The target was a helix-turn-helix domain-containing protein from Pedobacter, possibly a single domain of it.

Target sequence (residues cited without a prefix): MGEEMHYQLISERIRLKRIQLEITQEKMAAELKISISTYSKNEKNAKDIPLERFFHIAQLLDFPVEEIISQ

Starting antibody Fv (heavy chain H:, light chain L:, each numbered sequentially): VH: QVHLVQSGAEVKKPGASVKVSCKASGYTFTTGKIHWVRQAPGQRLEWMGWIKEALDLARYSQKFQDRVTITRDTSASTAYMELSSLRSEDTAVYYCALRMPSGFLYRPIIWGQGTMVTVSS VL: DIVMTQSPDSLAVSLGERATINCKSSQNLSFGGTNINYLAWYQQKPGQPPKLLFYWASRRESGVPDRFSGSGSGTDFTLTISSLQAEDVAVYYCHQYLTGRWTFGGGTKVEIK

Folding the sequences together gives this model.
């Protein structure tokens, strides 16, 4: 419950920040060198994001990890 | 440490263009986002646009989008802002600012020293 | 765009007295269900770039004197100088960086009275 809800909050934050910065999932996927499908799944399921990719996403979105994971 | 050093002051005639440079010292240039902001005498700061190297992407203020172009030279760690069809109202100090992508307790924004552009006939 | 409104436009305060500067945003600057607000405060003296005082609304930048404080959340933010010093004469700006399309307050000129 708590942990799973926290991962869903992280997913929502990543998605909202990307939209606020006017960045498409296609652009994110291209820079991360992954498919659009993989990026879309990662954005919806932050628990499944590889650690290295998580930090790369944070950098691309100018979104400090402290803020992303904040409760 | 990251420092932003801008090109020197310029005097232009109406109708000309100006291109201001912003050189980042440090290794974070490719991961950060360079914003351009201007300030006319006695006025508030006014955002013009940004460029983010990692995304090969630029975005512009609606006010300036027809006249401003923001580019970069990654090998020189330098961003450029070019403003065309200059008018006297474009007389201002032009700043570059780096939005840091840091996920840690660092300050999010670093400013250049400013470049005075004077447009007069 | 997110509109930033500062008040007052100017403020005259005696040395050693409290100066209070308000900033309101047209949209909530907190993000993602957090209490983290994407608001910065700057001090600007003539001929100088803006000097960062606070980020995340209340996080003090290194070297900023303790007499300065930043507070507020959501749409309402305050910069307070608890005991005004002569060196604090400047224009102060608030800045939202929640979106990539930065917007700034109109500024508050603080003077000694």
């Amino acid at each position: 419950m708590g942990e799973e809800m926290h991962y869903q909050l992280i997913s929502e934050r990543i998605r909202l920040k990307r939209i606020q910065l006017e960045i498409t999932q296609e652009k994110m996927a291209a820079e991360l060198k992954i498919s659009i499908s993989t990026y879309s799944k990662n954005e919806k399921n932050a628990k499944d994001i590889p650690l290295e990719r998580f930090f790369h996403i944070a950098q691309l979105l100018d979104f400090p990890v402290e803020e992303i994971i904040s409760q | 440490q990251v420092h932003l050093v801008q090109s020197g002051a310029e005097v232009k005639k109406p109708g000309a263009s100006v291109k201001v440079s912003c050189k980042a010292s440090g290794y974070t240039f490719t991961t950060g986002k360079i914003h351009w902001v201007r300030q006319a005498p006695g006025q508030r700061l006014e955002w013009m646009g940004w460029i983010k190297e990692a995304l090969d992407l630029a975005r512009y203020s609606q006010k300036f989008q027809d006249r401003v172009t923001i580019t970069r030279d990654t090998s020189a760690s330098t961003a450029y802002m070019e403003l065309s069809s200059l008018r006297s109202e474009d007389t201002a100090v032009y700043y570059c600012a780096l939005r840091m992508p840091s996920g840690f307790l660092y300050r999010p924004i670093i400013w250049g020293q400013g470049t005075m552009v004077t447009v007069s006939s | 765009d997110i509109v930033m409104t500062q008040s007052p436009d100017s403020l005259a305060v005696s040395l050693g007295e409290r100066a209070t500067i308000n900033c309101k945003s047209s949209q909530n600057l907190s993000f993602g269900g957090t209490n983290i607000n994407y608001l910065a405060w700057y001090q600007q003296k003539p001929g100088q770039p803006p000097k960062l005082l606070f980020y995340w609304a209340s996080r003090r930048e290194s070297g900023v004197p303790d007499r300065f404080s930043g507070s507020g959340s959501g749409t309402d933010f305050t910069l307070t100088i608890s005991s005004l010093q002569a060196e604090d004469v400047a224009v102060y700006y608030c800045h939202q960086y929640l979106t990539g399309r930065w917007t700034f307050g109109g500024g508050t000129k603080v003077e000694i009275k």

All structures and binding outcomes described here were predicted computationally, and none was measured.

In trial 1, when H:L55D was introduced into the starting design, predicted binding to the target declined sharply. H:L55, in CDR-H2, had rested against target residues I23, K27, E31 and L60 and formed a backbone hydrogen bond to K27. The variant could not be placed reliably on the target. Aspartate probably lacked the nonpolar surface needed to cover I23 and L60, and its charge may have been unwelcome beside E31. The starting design remained the incumbent, the best design so far.

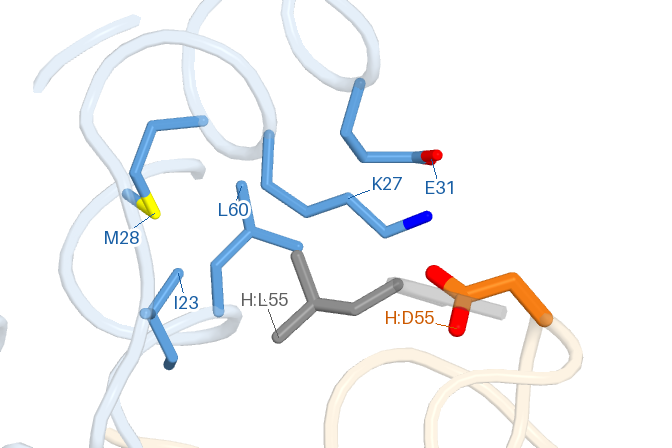
H:L55D laid onto the earlier design's pose, with the old side chain in gray, the new one in orange and target residues I23, K27, M28, E31 and L60 in blue. Here and below, any dashes link polar atoms that lie close in one sampled model; the discussion ignores those that don't recur across predictions.

In trial 2, H:L55E greatly reduced predicted binding. Glutamate reaches further than aspartate and could in principle pair with the target's K27, but again no dependable model of the complex emerged. The extra methylene apparently did not compensate for putting a carboxylate where leucine had met I23 and L60. The substitution was dropped.

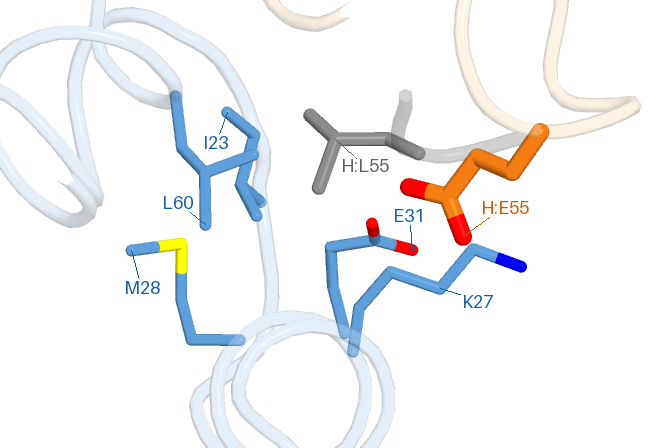
H:L55E laid onto the earlier design's pose, near target residues I23, K27, M28, E31 and L60.

The computed verdict on L:Y38R, in trial 3, was reduced binding. This CDR-L1 tyrosine had formed a hydrogen bond with E67, on a target helix. Although arginine can complement an acidic residue, the variant's binding mode was uncertain, so no replacement contact could be established. The rigid ring may have positioned a hydrogen-bonding group better than a flexible chain could. Tyrosine was retained.

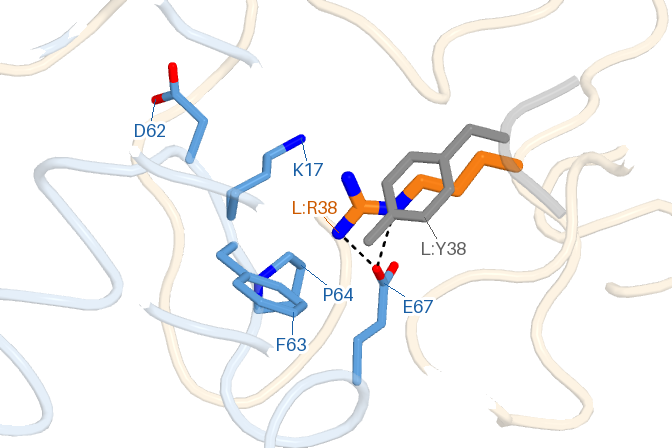
L:Y38R with target residues K17, D62, F63, P64 and E67.

In trial 4, the modelled outcome of L:G100L for engagement of the target was a loss. The CDR-L3 glycine had only grazed Q20 and L21, and the leucine variant had no well-defined placement. Such faint contacts did not explain the result, although leucine might have crowded the interface or disfavored a loop conformation accessible to glycine. The incumbent was unchanged.

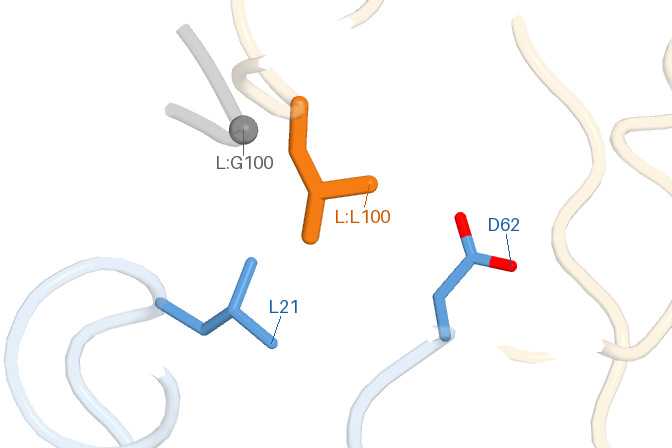
L:G100L with target residues L21 and D62.

Trial 5 gave reason to expect that L:I36R made binding to the target stronger. Both the original isoleucine and the new arginine lay against E67 from CDR-L1, and no salt bridge was evident at this stage. The contacts alone therefore did not account for the gain. A plausible inference was that arginine preserved the side-chain contact while bringing positive charge to the acidic surface formed by E66 and E67. This variant became the incumbent.

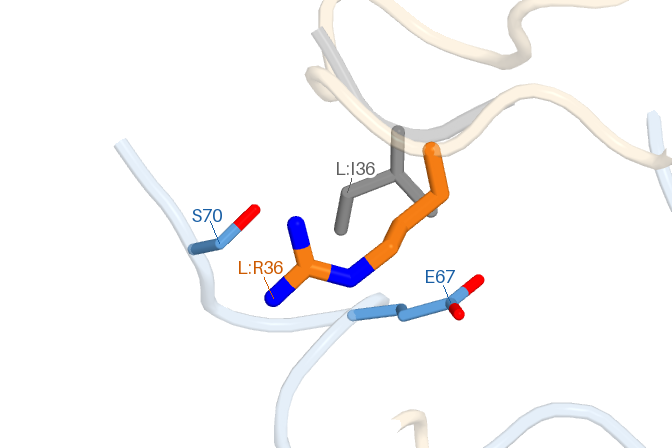
L:I36R with target residues E67 and S70.

As for H:L55N, in trial 6, predicted binding became far worse. In the incumbent, leucine contacted I23, E31 and L60 and kept its backbone hydrogen bond to K27, whereas the asparagine variant could not be positioned with any certainty. Because asparagine is neutral and close to leucine in size, negative charge alone could not explain the losses at this position. Removal of hydrophobic contact was the likelier common cause, and leucine stayed.

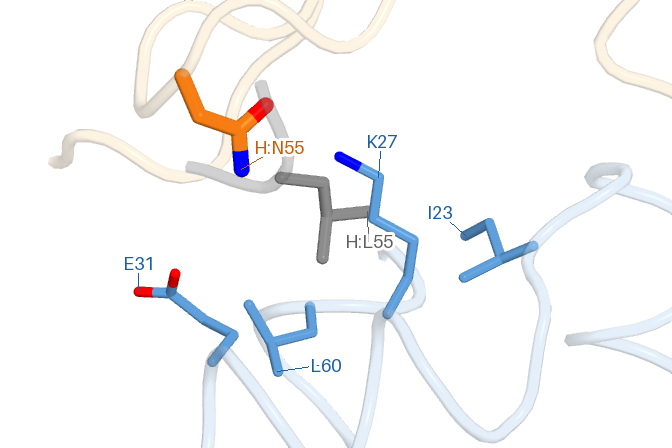
H:L55N laid onto the earlier design's pose, near target residues I23, K27, E31 and L60.

In trial 7, when H:S102G was introduced into the incumbent, predicted binding held steady. Serine and glycine at this CDR-H3 position each made only marginal contact with P64, in a target loop. The hydroxyl seemed to contribute little, and the added backbone freedom brought no evident benefit. The substitution was not carried forward.

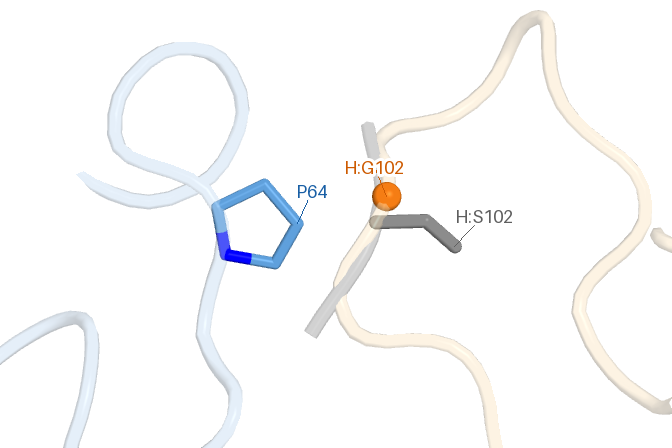
H:S102G with target residue P64.

In trial 8, H:L55V severely reduced modelled binding and was discarded. Leucine's contacts with I23, E31, L60 and K27 gave way to an unresolved binding mode. Valine is hydrophobic, but it is shorter and branches next to the backbone, so it may have failed to reach the same surface or strained the loop. Together with the polar replacements, this suggested that the site required leucine's length and shape as well as its nonpolar character.

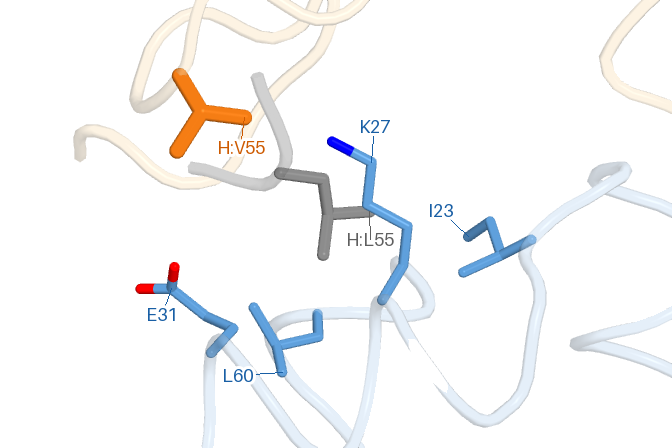
H:L55V laid onto the earlier design's pose, near target residues I23, K27, E31 and L60.

The predicted verdict on H:R59P, in trial 9, was greatly reduced binding. This CDR-H2 arginine had lain against the target loop residue E22, forming a salt bridge with its side chain and a hydrogen bond to its backbone. No trustworthy arrangement was obtained for the variant. Proline cannot donate a hydrogen bond and restricts the main chain, so both lost contact and local distortion may have contributed. Arginine was kept.

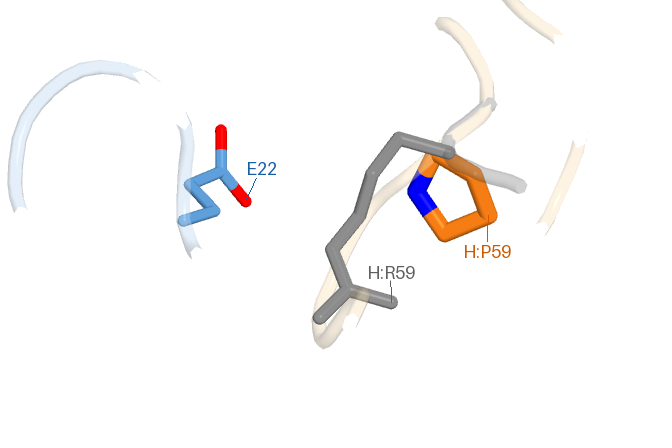
H:R59P laid onto the earlier design's pose, near target residue E22.

In trial 10, the computed outcome of H:P101S for engagement of the target was an improvement. Proline had simply abutted D62, whereas serine formed hydrogen bonds to D62 and to the backbone of Q59. Further along CDR-H3, H:G103 recovered a main-chain hydrogen bond with V65, H:F104 gained one with E66, and H:L105 came into contact with E66. Serine probably both supplied a polar partner and freed the loop to settle along the target backbone. The variant, which also carried L:I36R, became the incumbent.

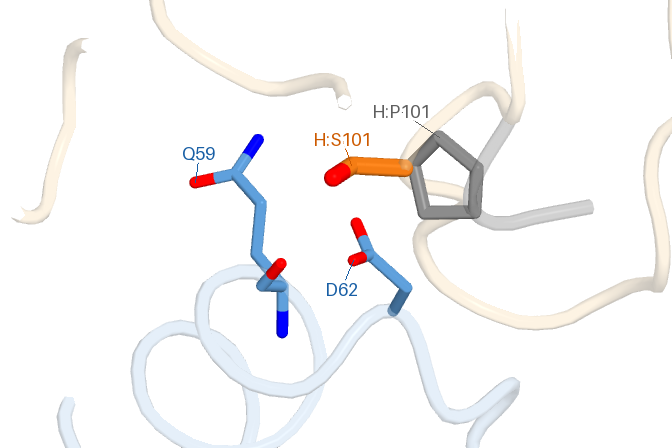
H:P101S with target residues Q59 and D62.

Trial 11 gave reason to expect that H:G103L made binding neither stronger nor weaker. Leucine preserved the main-chain hydrogen bond that glycine had made with V65 and added contact with the target's F55, while H:L105 lost its contact with E66. These changes may have offset one another. The position evidently had room for a larger side chain, but the substitution was not adopted.

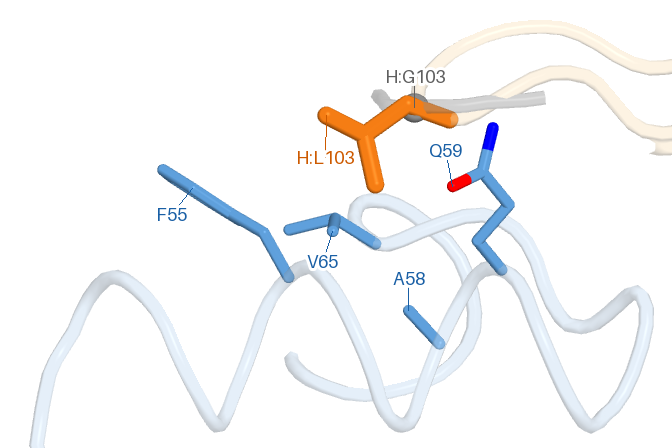
H:G103L with target residues F55, A58, Q59 and V65.

With H:K33R, in trial 12, predicted binding got better. The CDR-H1 lysine had formed a salt bridge with D62, and arginine maintained it while also reaching L21. Elsewhere, H:L55 regained contact with E31, although the hydrogen bond from H:S101 to D62 and the contact of H:L105 with E66 disappeared. The longer side chain and broad guanidinium group plausibly allowed one residue to serve both the acidic D62 and the nonpolar L21. The substitution was carried forward in the new incumbent.

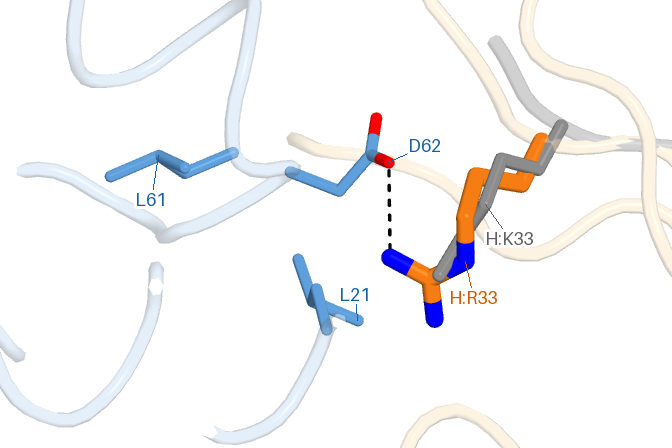
H:K33R with target residues L21, L61 and D62.

In trial 13, when H:L105S was introduced into the incumbent, modelled binding stayed about the same. Neither leucine nor serine made a persistent contact with the target from this CDR-H3 position. Tolerance of so different a side chain suggested that the intermittent contact with E66 in earlier models had mattered little. The incumbent was retained.

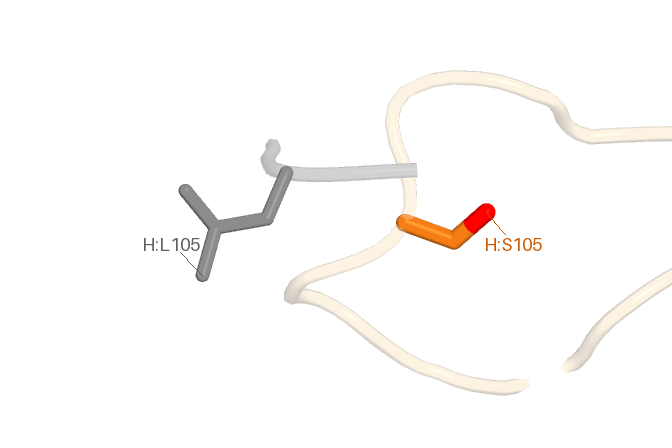
H:L105S, with no target residue close enough to be drawn.

In trial 14, L:T34S did not appreciably alter predicted binding. The CDR-L1 threonine had brushed R13, E67 and S70, while serine brushed only R13. Removing a methyl group at the periphery of the interface apparently cost little, as might be anticipated for such light contacts. The substitution was set aside.

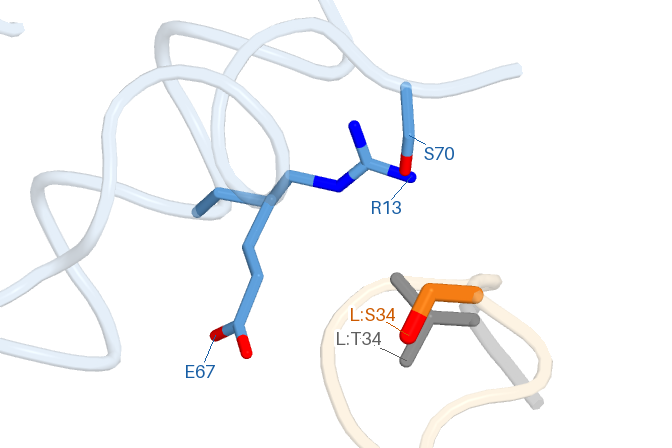
L:T34S with target residues R13, E67 and S70.

The computed verdict on H:F104V, in trial 15, was essentially unchanged binding. Phenylalanine and valine both lay against E66 from CDR-H3. A smaller nonpolar side chain thus seemed sufficient for this contact, with no specific need for an aromatic ring. In the absence of a gain, phenylalanine remained.

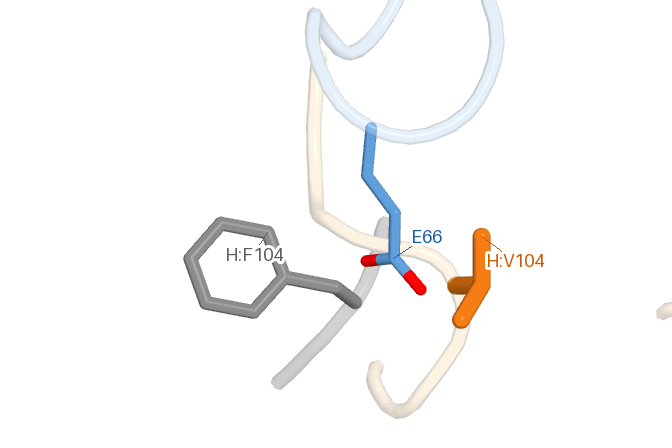
H:F104V with target residue E66.

In trial 16, the predicted outcome of H:R59K for engagement of the target was no real change. In this incumbent, arginine formed a hydrogen bond to the backbone of E22 but no longer showed the salt bridge. Lysine reproduced the hydrogen bond and also rested against E22. Another long donor side chain therefore appeared able to fill the role, although it did not displace the incumbent.

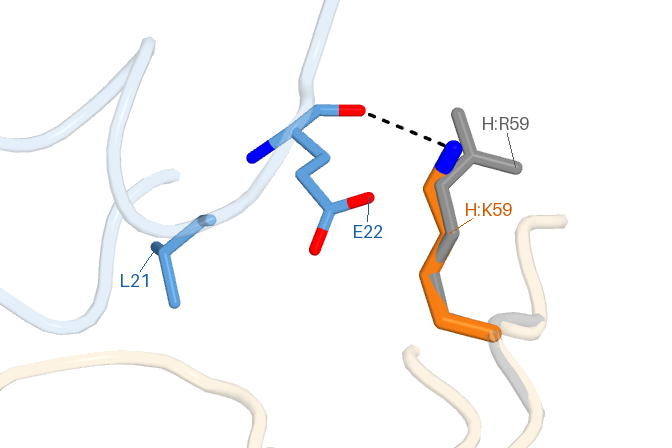
H:R59K with target residues L21 and E22.

Trial 17 gave reason to expect that H:R59Y left binding about as strong as before. Tyrosine also preserved the hydrogen bond to the E22 backbone and lay against that residue, while H:L105 renewed its contact with E66. Positive charge thus seemed dispensable here. What arginine, lysine and tyrosine shared, and proline lacked, was a long side chain able to donate a hydrogen bond. The substitution was not retained.

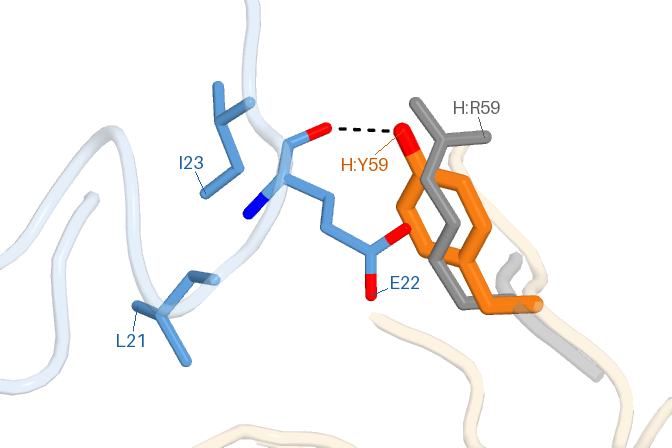
H:R59Y with target residues L21, E22 and I23.

With H:R33W, in trial 18, predicted binding got worse. Tryptophan kept the contact with L21 and added one with I23, but gave up the salt bridge to D62. Nearby, H:K52 lost both its own salt bridge to D62 and its hydrogen bond to the Q59 backbone. A new salt bridge from H:R99 to D62 and contact between H:F104 and the target's F55 did not make up the difference. The bulky, neutral ring probably disrupted the charged network around D62, and arginine was kept.

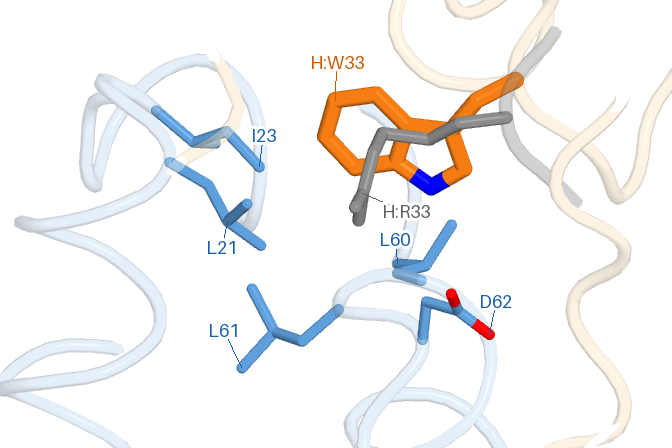
H:R33W with target residues L21, I23, L60, L61 and D62.

The best design overall was the incumbent from trial 12, which combined L:I36R, H:P101S and H:K33R. It was predicted to bind far better than the starting design, and its interface was modelled with confidence.

Final design: VH: QVHLVQSGAEVKKPGASVKVSCKASGYTFTTGRIHWVRQAPGQRLEWMGWIKEALDLARYSQKFQDRVTITRDTSASTAYMELSSLRSEDTAVYYCALRMSSGFLYRPIIWGQGTMVTVSS VL: DIVMTQSPDSLAVSLGERATINCKSSQNLSFGGTNRNYLAWYQQKPGQPPKLLFYWASRRESGVPDRFSGSGSGTDFTLTISSLQAEDVAVYYCHQYLTGRWTFGGGTKVEIK

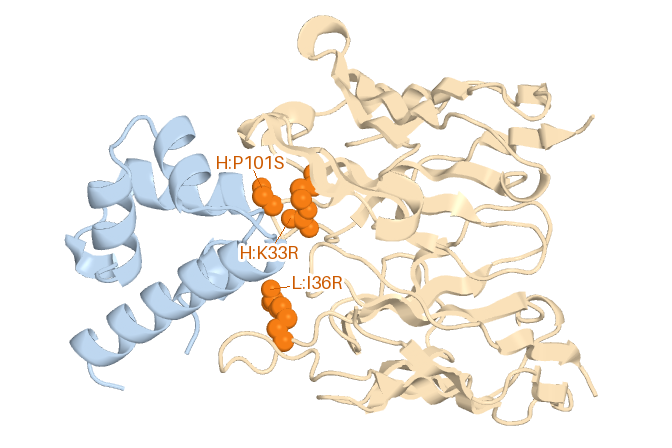
The whole final complex, with the target in pale blue, the binder in pale orange and the side chains that differ from the start as orange spheres.

Taken together, the predictions favored a binder that matched the target's acidic residues with positive charge and fitted its neighboring nonpolar surface closely. D62 was best served by basic side chains at H:33 and H:52, with arginine preferred at H:33, where it also met L21. On the E66 and E67 surface, the predictions favored arginine at L:36, which formed salt bridges with both in the final model, and tyrosine at L:38 as a hydrogen-bond partner for E67. The patch around I23 and L60 called for leucine at H:55, the most demanding position tested. The E22 backbone accepted a long hydrogen-bond donor at H:59, whether charged or neutral. Serine was favored over proline at H:101, although its hydrogen bonds did not persist in the final model, leaving loop freedom as a possible explanation.

Other contacts supported the final model but were not tested by substitution. The aromatic L:F31 lay against R13, L16, K17, Q20 and F63, and L:G32 made a backbone hydrogen bond to R13. L:L98 met Q20, L:R101 paired with E22, H:D56 made a backbone hydrogen bond to K27, and H:L57 covered I23. The substitutions tried at H:102 to H:105 and at L:34 made little predicted difference. The predictions argued against polar, acidic or shorter side chains at H:55, proline at H:59, tryptophan at H:33, arginine at L:38 and leucine in place of the glycine at L:100.